Mutations in a nanobody directed at a DUF559 domain-containing protein from Phnomibacter ginsenosidimutans

Target sequence: MLHGTAPQIFEAAKQLRNEMTAAEQLLWQFLKLDRKGLKFRRQHAIGIYVADFYCHKAKLVIELDGSVHDNPEVAERDAVREKDLKEWGYTIIRFNNKEVFGNVESVVNEIRRITNEIIKSNHNNQ

Starting nanobody sequence: QVQLQESGGGLVQPGGSLRLSCAASGDLSNLIGMGWYRQAPGHQRELVAVKFNSGSIIYTESVKGRFTISRDNARKMVYLQMNSLKPEDTAVYYCNAGLDPEWGGLLLIKSYWGQGTQVTVSS

Co-folded model of the target and the binder:
Amino acid sequence: MLHGTAPQIFEAAKQLRNEMTAAEQLLWQFLKLDRKGLKFRRQHAIGIYVADFYCHKAKLVIELDGSVHDNPEVAERDAVREKDLKEWGYTIIRFNNKEVFGNVESVVNEIRRITNEIIKSNHNNQ
Amino acid sequence: QVQLQESGGGLVQPGGSLRLSCAASGDLSNLIGMGWYRQAPGHQRELVAVKFNSGSIIYTESVKGRFTISRDNARKMVYLQMNSLKPEDTAVYYCNAGLDPEWGGLLLIKSYWGQGTQVTVSS
């Protein structure tokens, strides 16, 4: 069961998927390609939070950050969210929108590298 | 290997129009999409528009409604129609092609770039 995901959270995730930014839409065009069973989801609900992108096989959360995260209240909420997700066993990686717009293929290749390393590590621990 | 050759840049007044063209040659197997990036002096390169082989099109926000990307797959061409040009559109515009050739283990997307064409919008 996803960490107590409520119907209101599923509706919020659906609305956010309809409002994805250009950077999110660009990255999604690459991540939606099924490569060796690496399935990514967008605007995926995890408990009370919504992940920009998610790979279940690696429990990997991928976040795109805009240029306006200078607000201390936003930064504090992000830190609490990150702590919660890490305690729940998720790995979180972040890219800023400028990286995506500047070289999306490099971002995708880094995401693929990290995802494969997590899965390889999980296999070795079995 | 893919070669990309841009054309159509130039000097234009604010409010004017330009049409950029890019011819692709070489092995386009596993092409994901083709598009346009731009780089102004002192700025990082940024996406302008991309048209994916799936038919999906992405524009950066600042050009929506003013720029139109199109492709002629038979001629291996991508175009950028730029209308209502503004001084902030001044940049070198680069054609880009992305290929995902992976059918096995390590997956690397290959990017190919043209040499760039200057667009200058000045009164």

The site comprised two helical stretches of the target, around Leu26–Phe30 and Phe101–Asn116, and a loop bearing Arg35 and Lys36. The nanobody's CDR1, CDR2 and framework met the first stretch, while CDR3 lay mainly against the second and the loop. All structures and binding outcomes were predicted computationally, and none was measured. Numbering is sequential along each chain, without an antibody scheme. Every mutation was made in the nanobody, on the best design so far, termed the working design.

Trial 1 combined I58T in CDR2 with D100E, E102D and L108R in CDR3. Predicted affinity was far lower than that of the starting design. Previously, the nanobody's Asp100 and Glu102 had formed salt bridges with target Arg35, Ile58 had rested on target Gln25 and Leu26, and Leu108 on target Asn109. The variant could not be placed reliably, so the cause remained open, although a new arginine near target Arg112 and Arg113 might have been repelled.

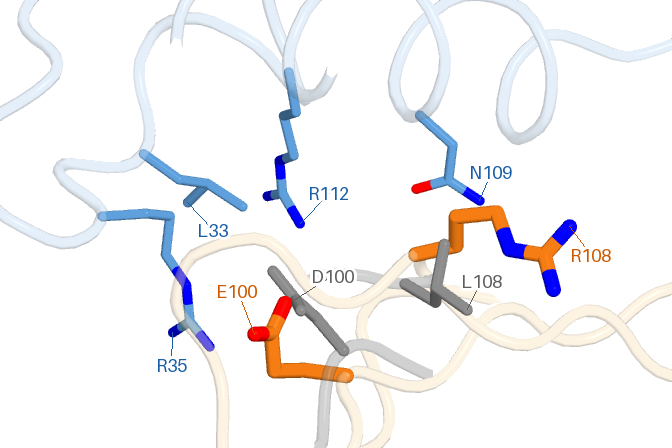
D100E and L108R overlaid on the earlier pose near target Arg35, Asn109 and Arg112, with old side chains gray, new ones orange and target residues blue. Only one of the repeated predictions is pictured each time, with dashes for its possible hydrogen bonds; the text follows the consensus of the predictions, so the two can differ.

Trial 2 introduced D100K, E102P and G105S in CDR3. The modelled interface was much less stable, and again no dependable pose emerged. Gly105 had made no lasting contact, but the other mutations removed both acids paired with target Arg35. Placing lysine where aspartate had bridged target Arg35 and Arg112 probably turned attraction into repulsion.

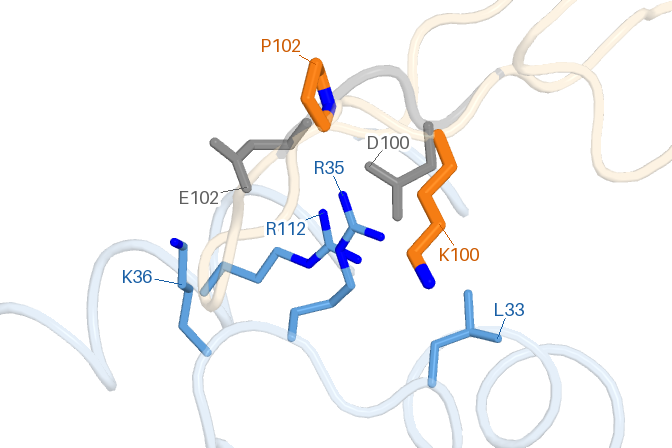
D100K and E102P overlaid on the earlier pose near target Arg35, Lys36 and Arg112.

Trial 3 tested I58V alone, and recognition of the target was predicted to deteriorate. Valine, one carbon shorter, retained the contact with target Leu26 but lost Gln25, which suggested poorer coverage of the helix in this background.

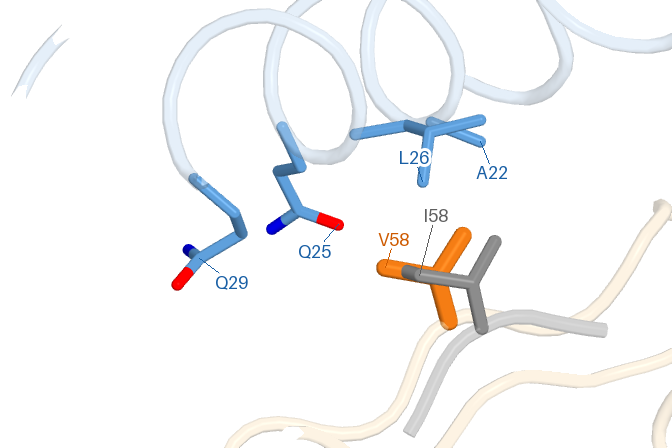
I58V beside target Ala22, Gln25, Leu26 and Gln29.

Trial 4 brought together L28F in CDR1 and W103E and L107F in CDR3, which left computed affinity higher. Leu107 had lain against target Arg112, whereas Phe107 contacted target Arg35 and Lys36 and made a backbone hydrogen bond to Arg112. An aromatic ring can lie favorably along such long basic side chains. Neither Phe28 nor Glu103 engaged the target consistently, and Trp103 had only grazed it. L107F was thus the likeliest contributor, though it was not isolated. All three mutations entered the working design.

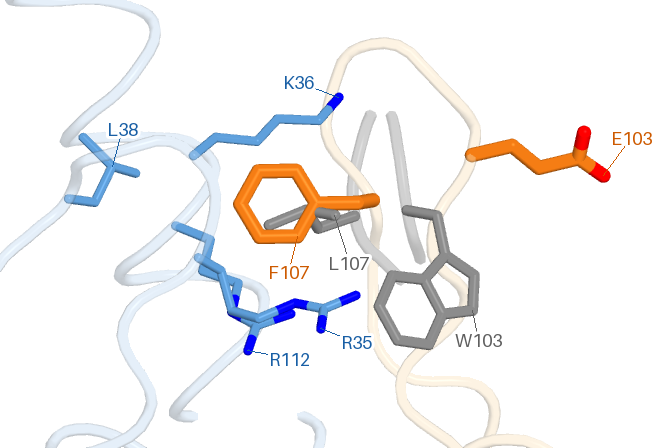
L107F and W103E beside target Arg35, Lys36, Leu38 and Arg112.

In trial 5, with F52S in CDR2, predicted binding worsened sharply. The phenylalanine had covered target Leu26, Gln29 and Phe30, while serine scarcely reached Gln29. New contacts from the nanobody's Ser56 and Asp100 apparently could not make up for uncovering this largely hydrophobic patch.

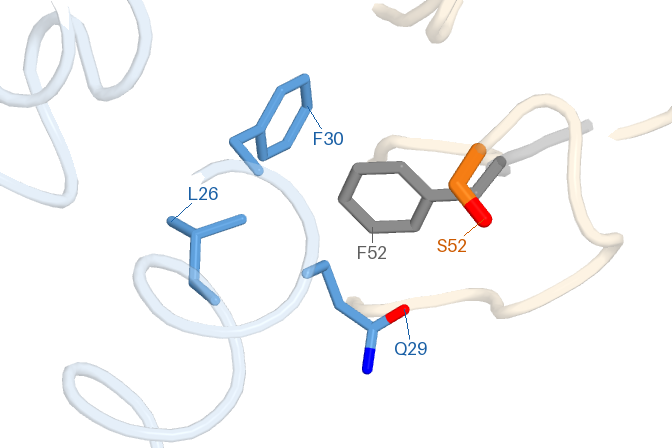
F52S beside target Leu26, Gln29 and Phe30.

Trial 6 made N96S at the base of CDR3. The variant's computed affinity was far below that of the working design. Asparagine had made only marginal contact with target Glu105, and serine made no persistent one. So small a difference did not explain so large an effect.

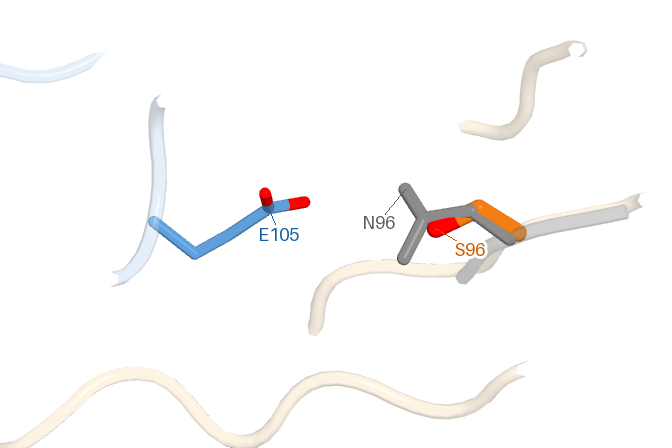
N96S near target Glu105.

Trial 7 combined V50F in CDR2 with L106S, L108Q and I109K in CDR3. The interface was predicted to be much less stable, and no reliable complex was obtained. Val50 had only brushed target Leu26, but the three CDR3 residues had all lain along the second helical stretch. Ile109 in particular had contacted target Phe30, Glu105, Val108 and Arg112, a partly hydrophobic setting likely to suit lysine poorly. The individual effects could not be separated.

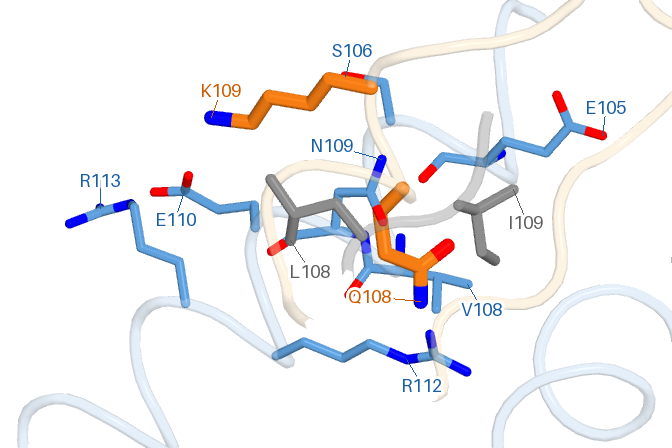
I109K and L108Q overlaid on the earlier pose near target Glu105, Val108, Asn109 and Arg112.

Trial 8 tested N96D, and modelled recognition deteriorated severely, leaving the pose uncertain. Aspartate would have put a negative charge beside target Glu105. Repulsion was plausible, but could not also explain the earlier result with neutral serine.

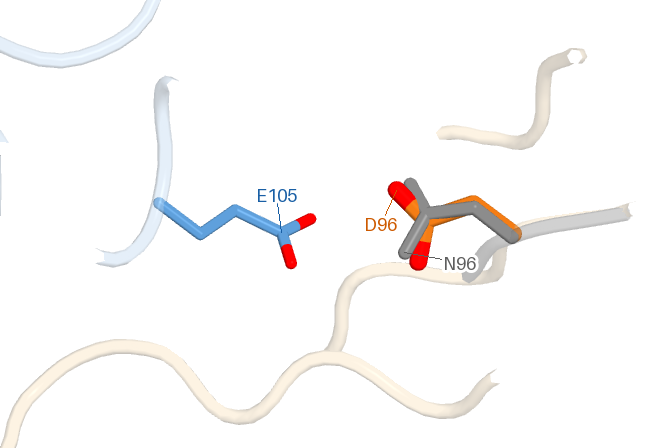
N96D overlaid on the earlier pose near target Glu105.

Trial 9 made S56A in CDR2, which left predicted affinity about where it was. Both side chains only skimmed target Gln29, so the hydroxyl seemed dispensable. The mutation was not retained at this stage.

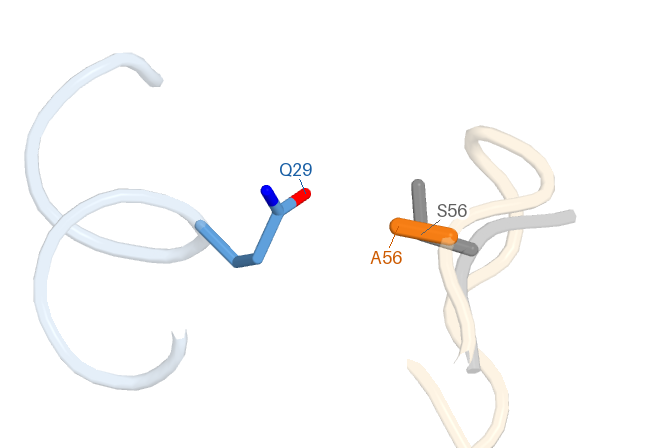
S56A beside target Gln29.

With I32V in CDR1, in trial 10, predicted binding improved. Valine kept the contacts with target Phe30 and Leu33, and the nanobody's Glu102 gained one with target Lys36. The smaller side chain may have let neighboring loops settle differently, although the contacts gave no firm explanation. Val32 was carried forward.

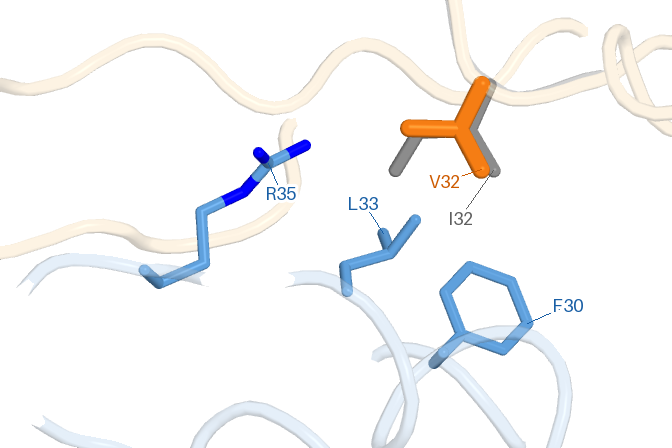
I32V beside target Phe30, Leu33 and Arg35.

Trial 11 combined S56A with G98K, D100E and S111A in CDR3. The variant's modelled affinity exceeded that of the working design. Where glycine had hardly reached the target, the nanobody's Lys98 lay against target Phe30 and formed a salt bridge with target Glu105, using both its hydrocarbon stem and its charged tip. Glu100 preserved the bridges to target Arg35 and Arg112 and added packing against Arg35, while Leu106 gained target Arg113. In exchange, Ala56 and Ala111 gave up hydrogen bonds to target Gln29 and Glu105, respectively, and Val32 lost target Phe30. All four mutations were kept, with none individually credited.

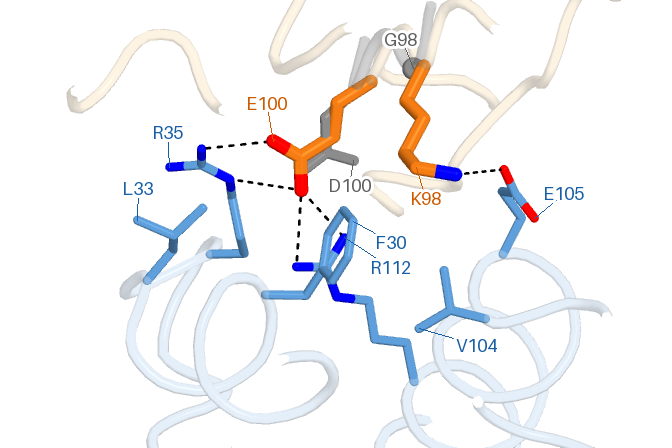
D100E and G98K beside target Phe30, Arg35, Glu105 and Arg112.

Trial 12 introduced F28L, A56G, K98A and F107Y. The computed interface was less stable. Ala98 still touched target Phe30 but could not pair with target Glu105, and Tyr107 kept its contacts with target Lys36 and Arg112 but lost Arg35. Either loss could have mattered, whereas contacts at nanobody positions 28 and 56 were unchanged.

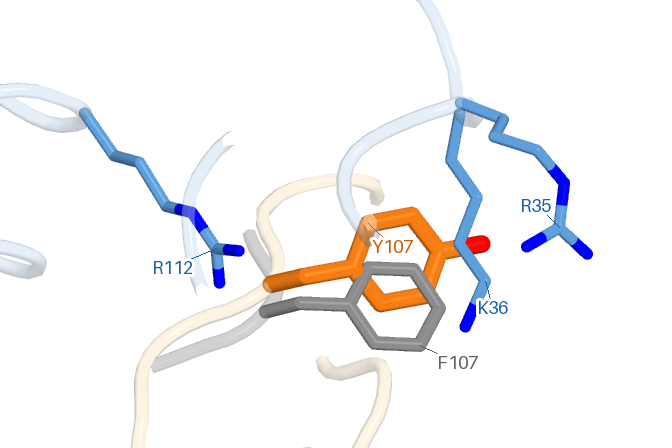
F107Y beside target Arg35, Lys36 and Arg112.

Trial 13 made N96T, E100D and L108V, and recognition was predicted to continue essentially unaltered. Thr96 lost the hydrogen bond that Asn96 had by then formed with target Glu105. Asp100 kept both salt bridges, and Val108 made lighter contact with the helix than leucine had. Gains elsewhere, including a hydrogen bond from the nanobody's Ser54 to target Gln29, may have compensated. Asparagine was therefore not indispensable at position 96 in this setting, but the working design was unchanged.

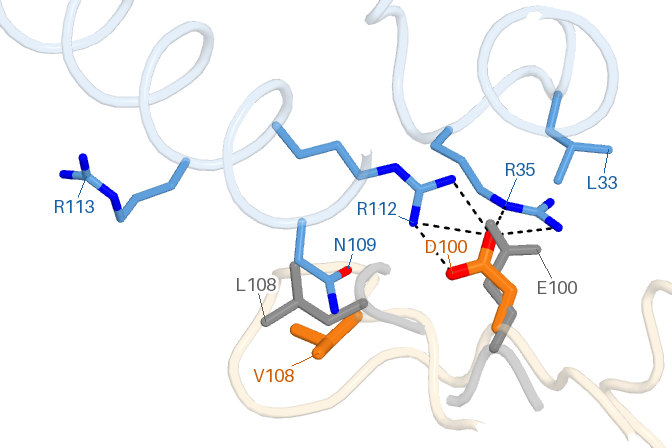
E100D and L108V beside target Arg35, Asn109, Arg112 and Arg113.

Trial 14 combined K98A, F107L, L108R and A111S, which left expected affinity far lower. The salt bridge to target Glu105 disappeared, as did the backbone hydrogen bond from position 107 to target Arg112. Arg108 no longer contacted target Arg113, perhaps through charge repulsion, and Leu106 lost target Arg113 and Asn116. Ser111 regained its hydrogen bond to target Glu105, which evidently did not offset this apparent loosening of CDR3.

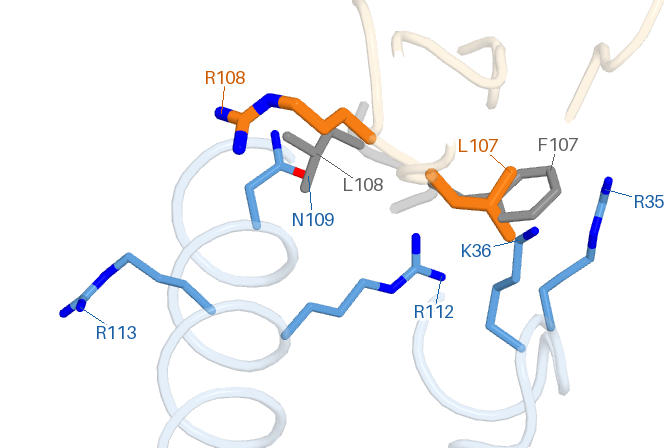
F107L and L108R beside target Arg35, Lys36, Asn109, Arg112 and Arg113.

In trial 15, I58V was tested on the newer working design, and predicted binding held roughly steady. Unlike in trial 3, valine kept both target Gln25 and Leu26 and also reached Ala22, although the nanobody's Glu61 lost its packing against target Asn18. The cost of shortening this side chain thus seemed to depend on the background. Ile58 remained.

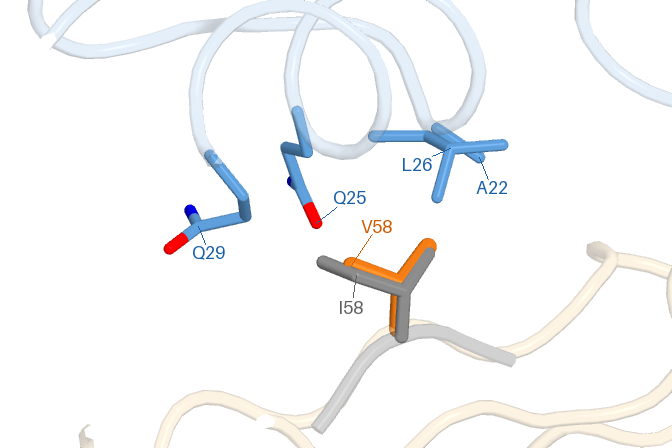
I58V beside target Ala22, Gln25, Leu26 and Gln29.

Trial 16 introduced K98R, G105S and L106W. Computed affinity was lower than that of the working design. Arg98 preserved the salt bridge and added contact with target Val104, while Ser105 lost glycine's faint contact with target Lys36. Trp106 lay against Lys36 instead of target Arg113 and Asn116, and Glu102 lost its salt bridge to Lys36. Framework Leu47 also lost its contact with target Leu26 and its backbone hydrogen bond to target Phe101. The bulky tryptophan may have disturbed the fit, but it was not tested alone.

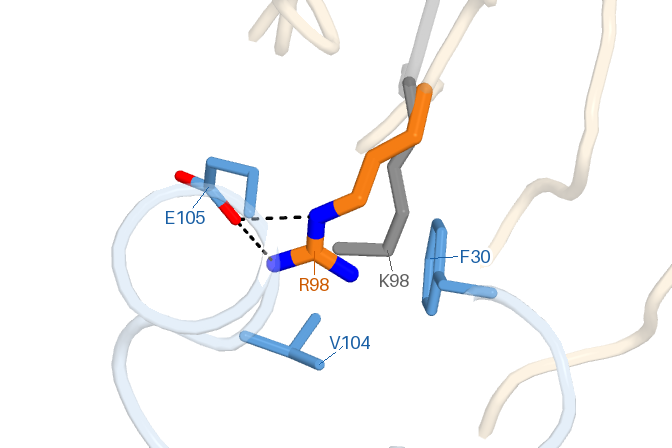
K98R beside target Phe30, Val104 and Glu105.

With G105P, L106F, L108A and A111Q, in trial 17, the modelled interface was much less stable. Phe106 and Ala108 made only glancing contact with the helix, where both leucines had fitted against target Arg113. Gln111 formed a hydrogen bond with target Glu105, but the salt bridges from the nanobody's Lys98 to Glu105 and from Glu102 to target Lys36 were lost. Pro105 made no stable contact and may have constrained the loop.

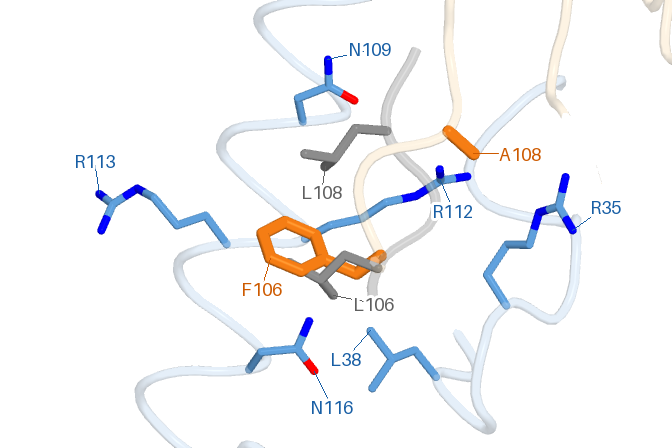
L106F and L108A beside target Asn109, Arg112, Arg113 and Asn116.

The best design overall was that of trial 11, which carried L28F, I32V, S56A, G98K, D100E, W103E, L107F and S111A. It was predicted to bind far better than the starting design, with a confidently modelled interface.

Final nanobody sequence: QVQLQESGGGLVQPGGSLRLSCAASGDFSNLVGMGWYRQAPGHQRELVAVKFNSGAIIYTESVKGRFTISRDNARKMVYLQMNSLKPEDTAVYYCNAKLEPEEGGLFLIKAYWGQGTQVTVSS

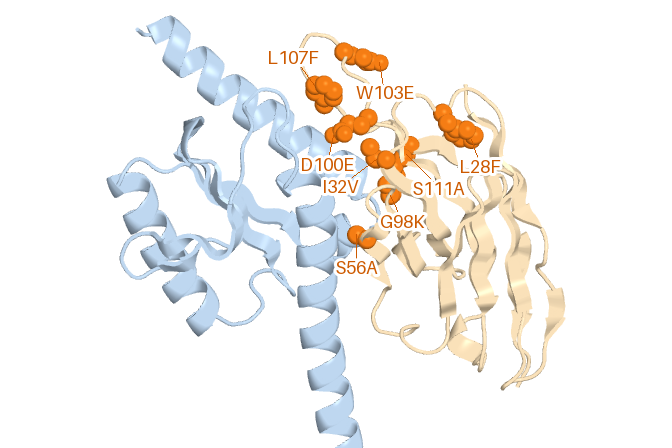
The final complex, with the target pale blue, the nanobody pale orange and side chains that differ from the start shown as orange spheres.

Taken together, the predictions favored hydrophobic coverage of target Leu26, Phe30, Phe101 and Val108, supplied by the nanobody's Phe52, Leu47 and Ile109, with isoleucine the safer choice at position 58 and valine preferred at 32. Phe52 had the clearest support from a single mutation. Around this core they favored complementary charges: an acid at nanobody position 100 for target Arg35 and Arg112, glutamate at 102 for target Lys36, and lysine at 98 for target Glu105. The better designs also had phenylalanine at 107 and leucines at 106 and 108, lying along the target's basic side chains, while hydroxyls at 56 and 111 appeared unnecessary.

The predictions argued against serine at nanobody position 52 and serine or aspartate at 96. On the weaker evidence of combined mutations, they also disfavored positive charge at 100, 108 or 109, alanine at 98, aromatic residues at 106 and replacement of Gly105.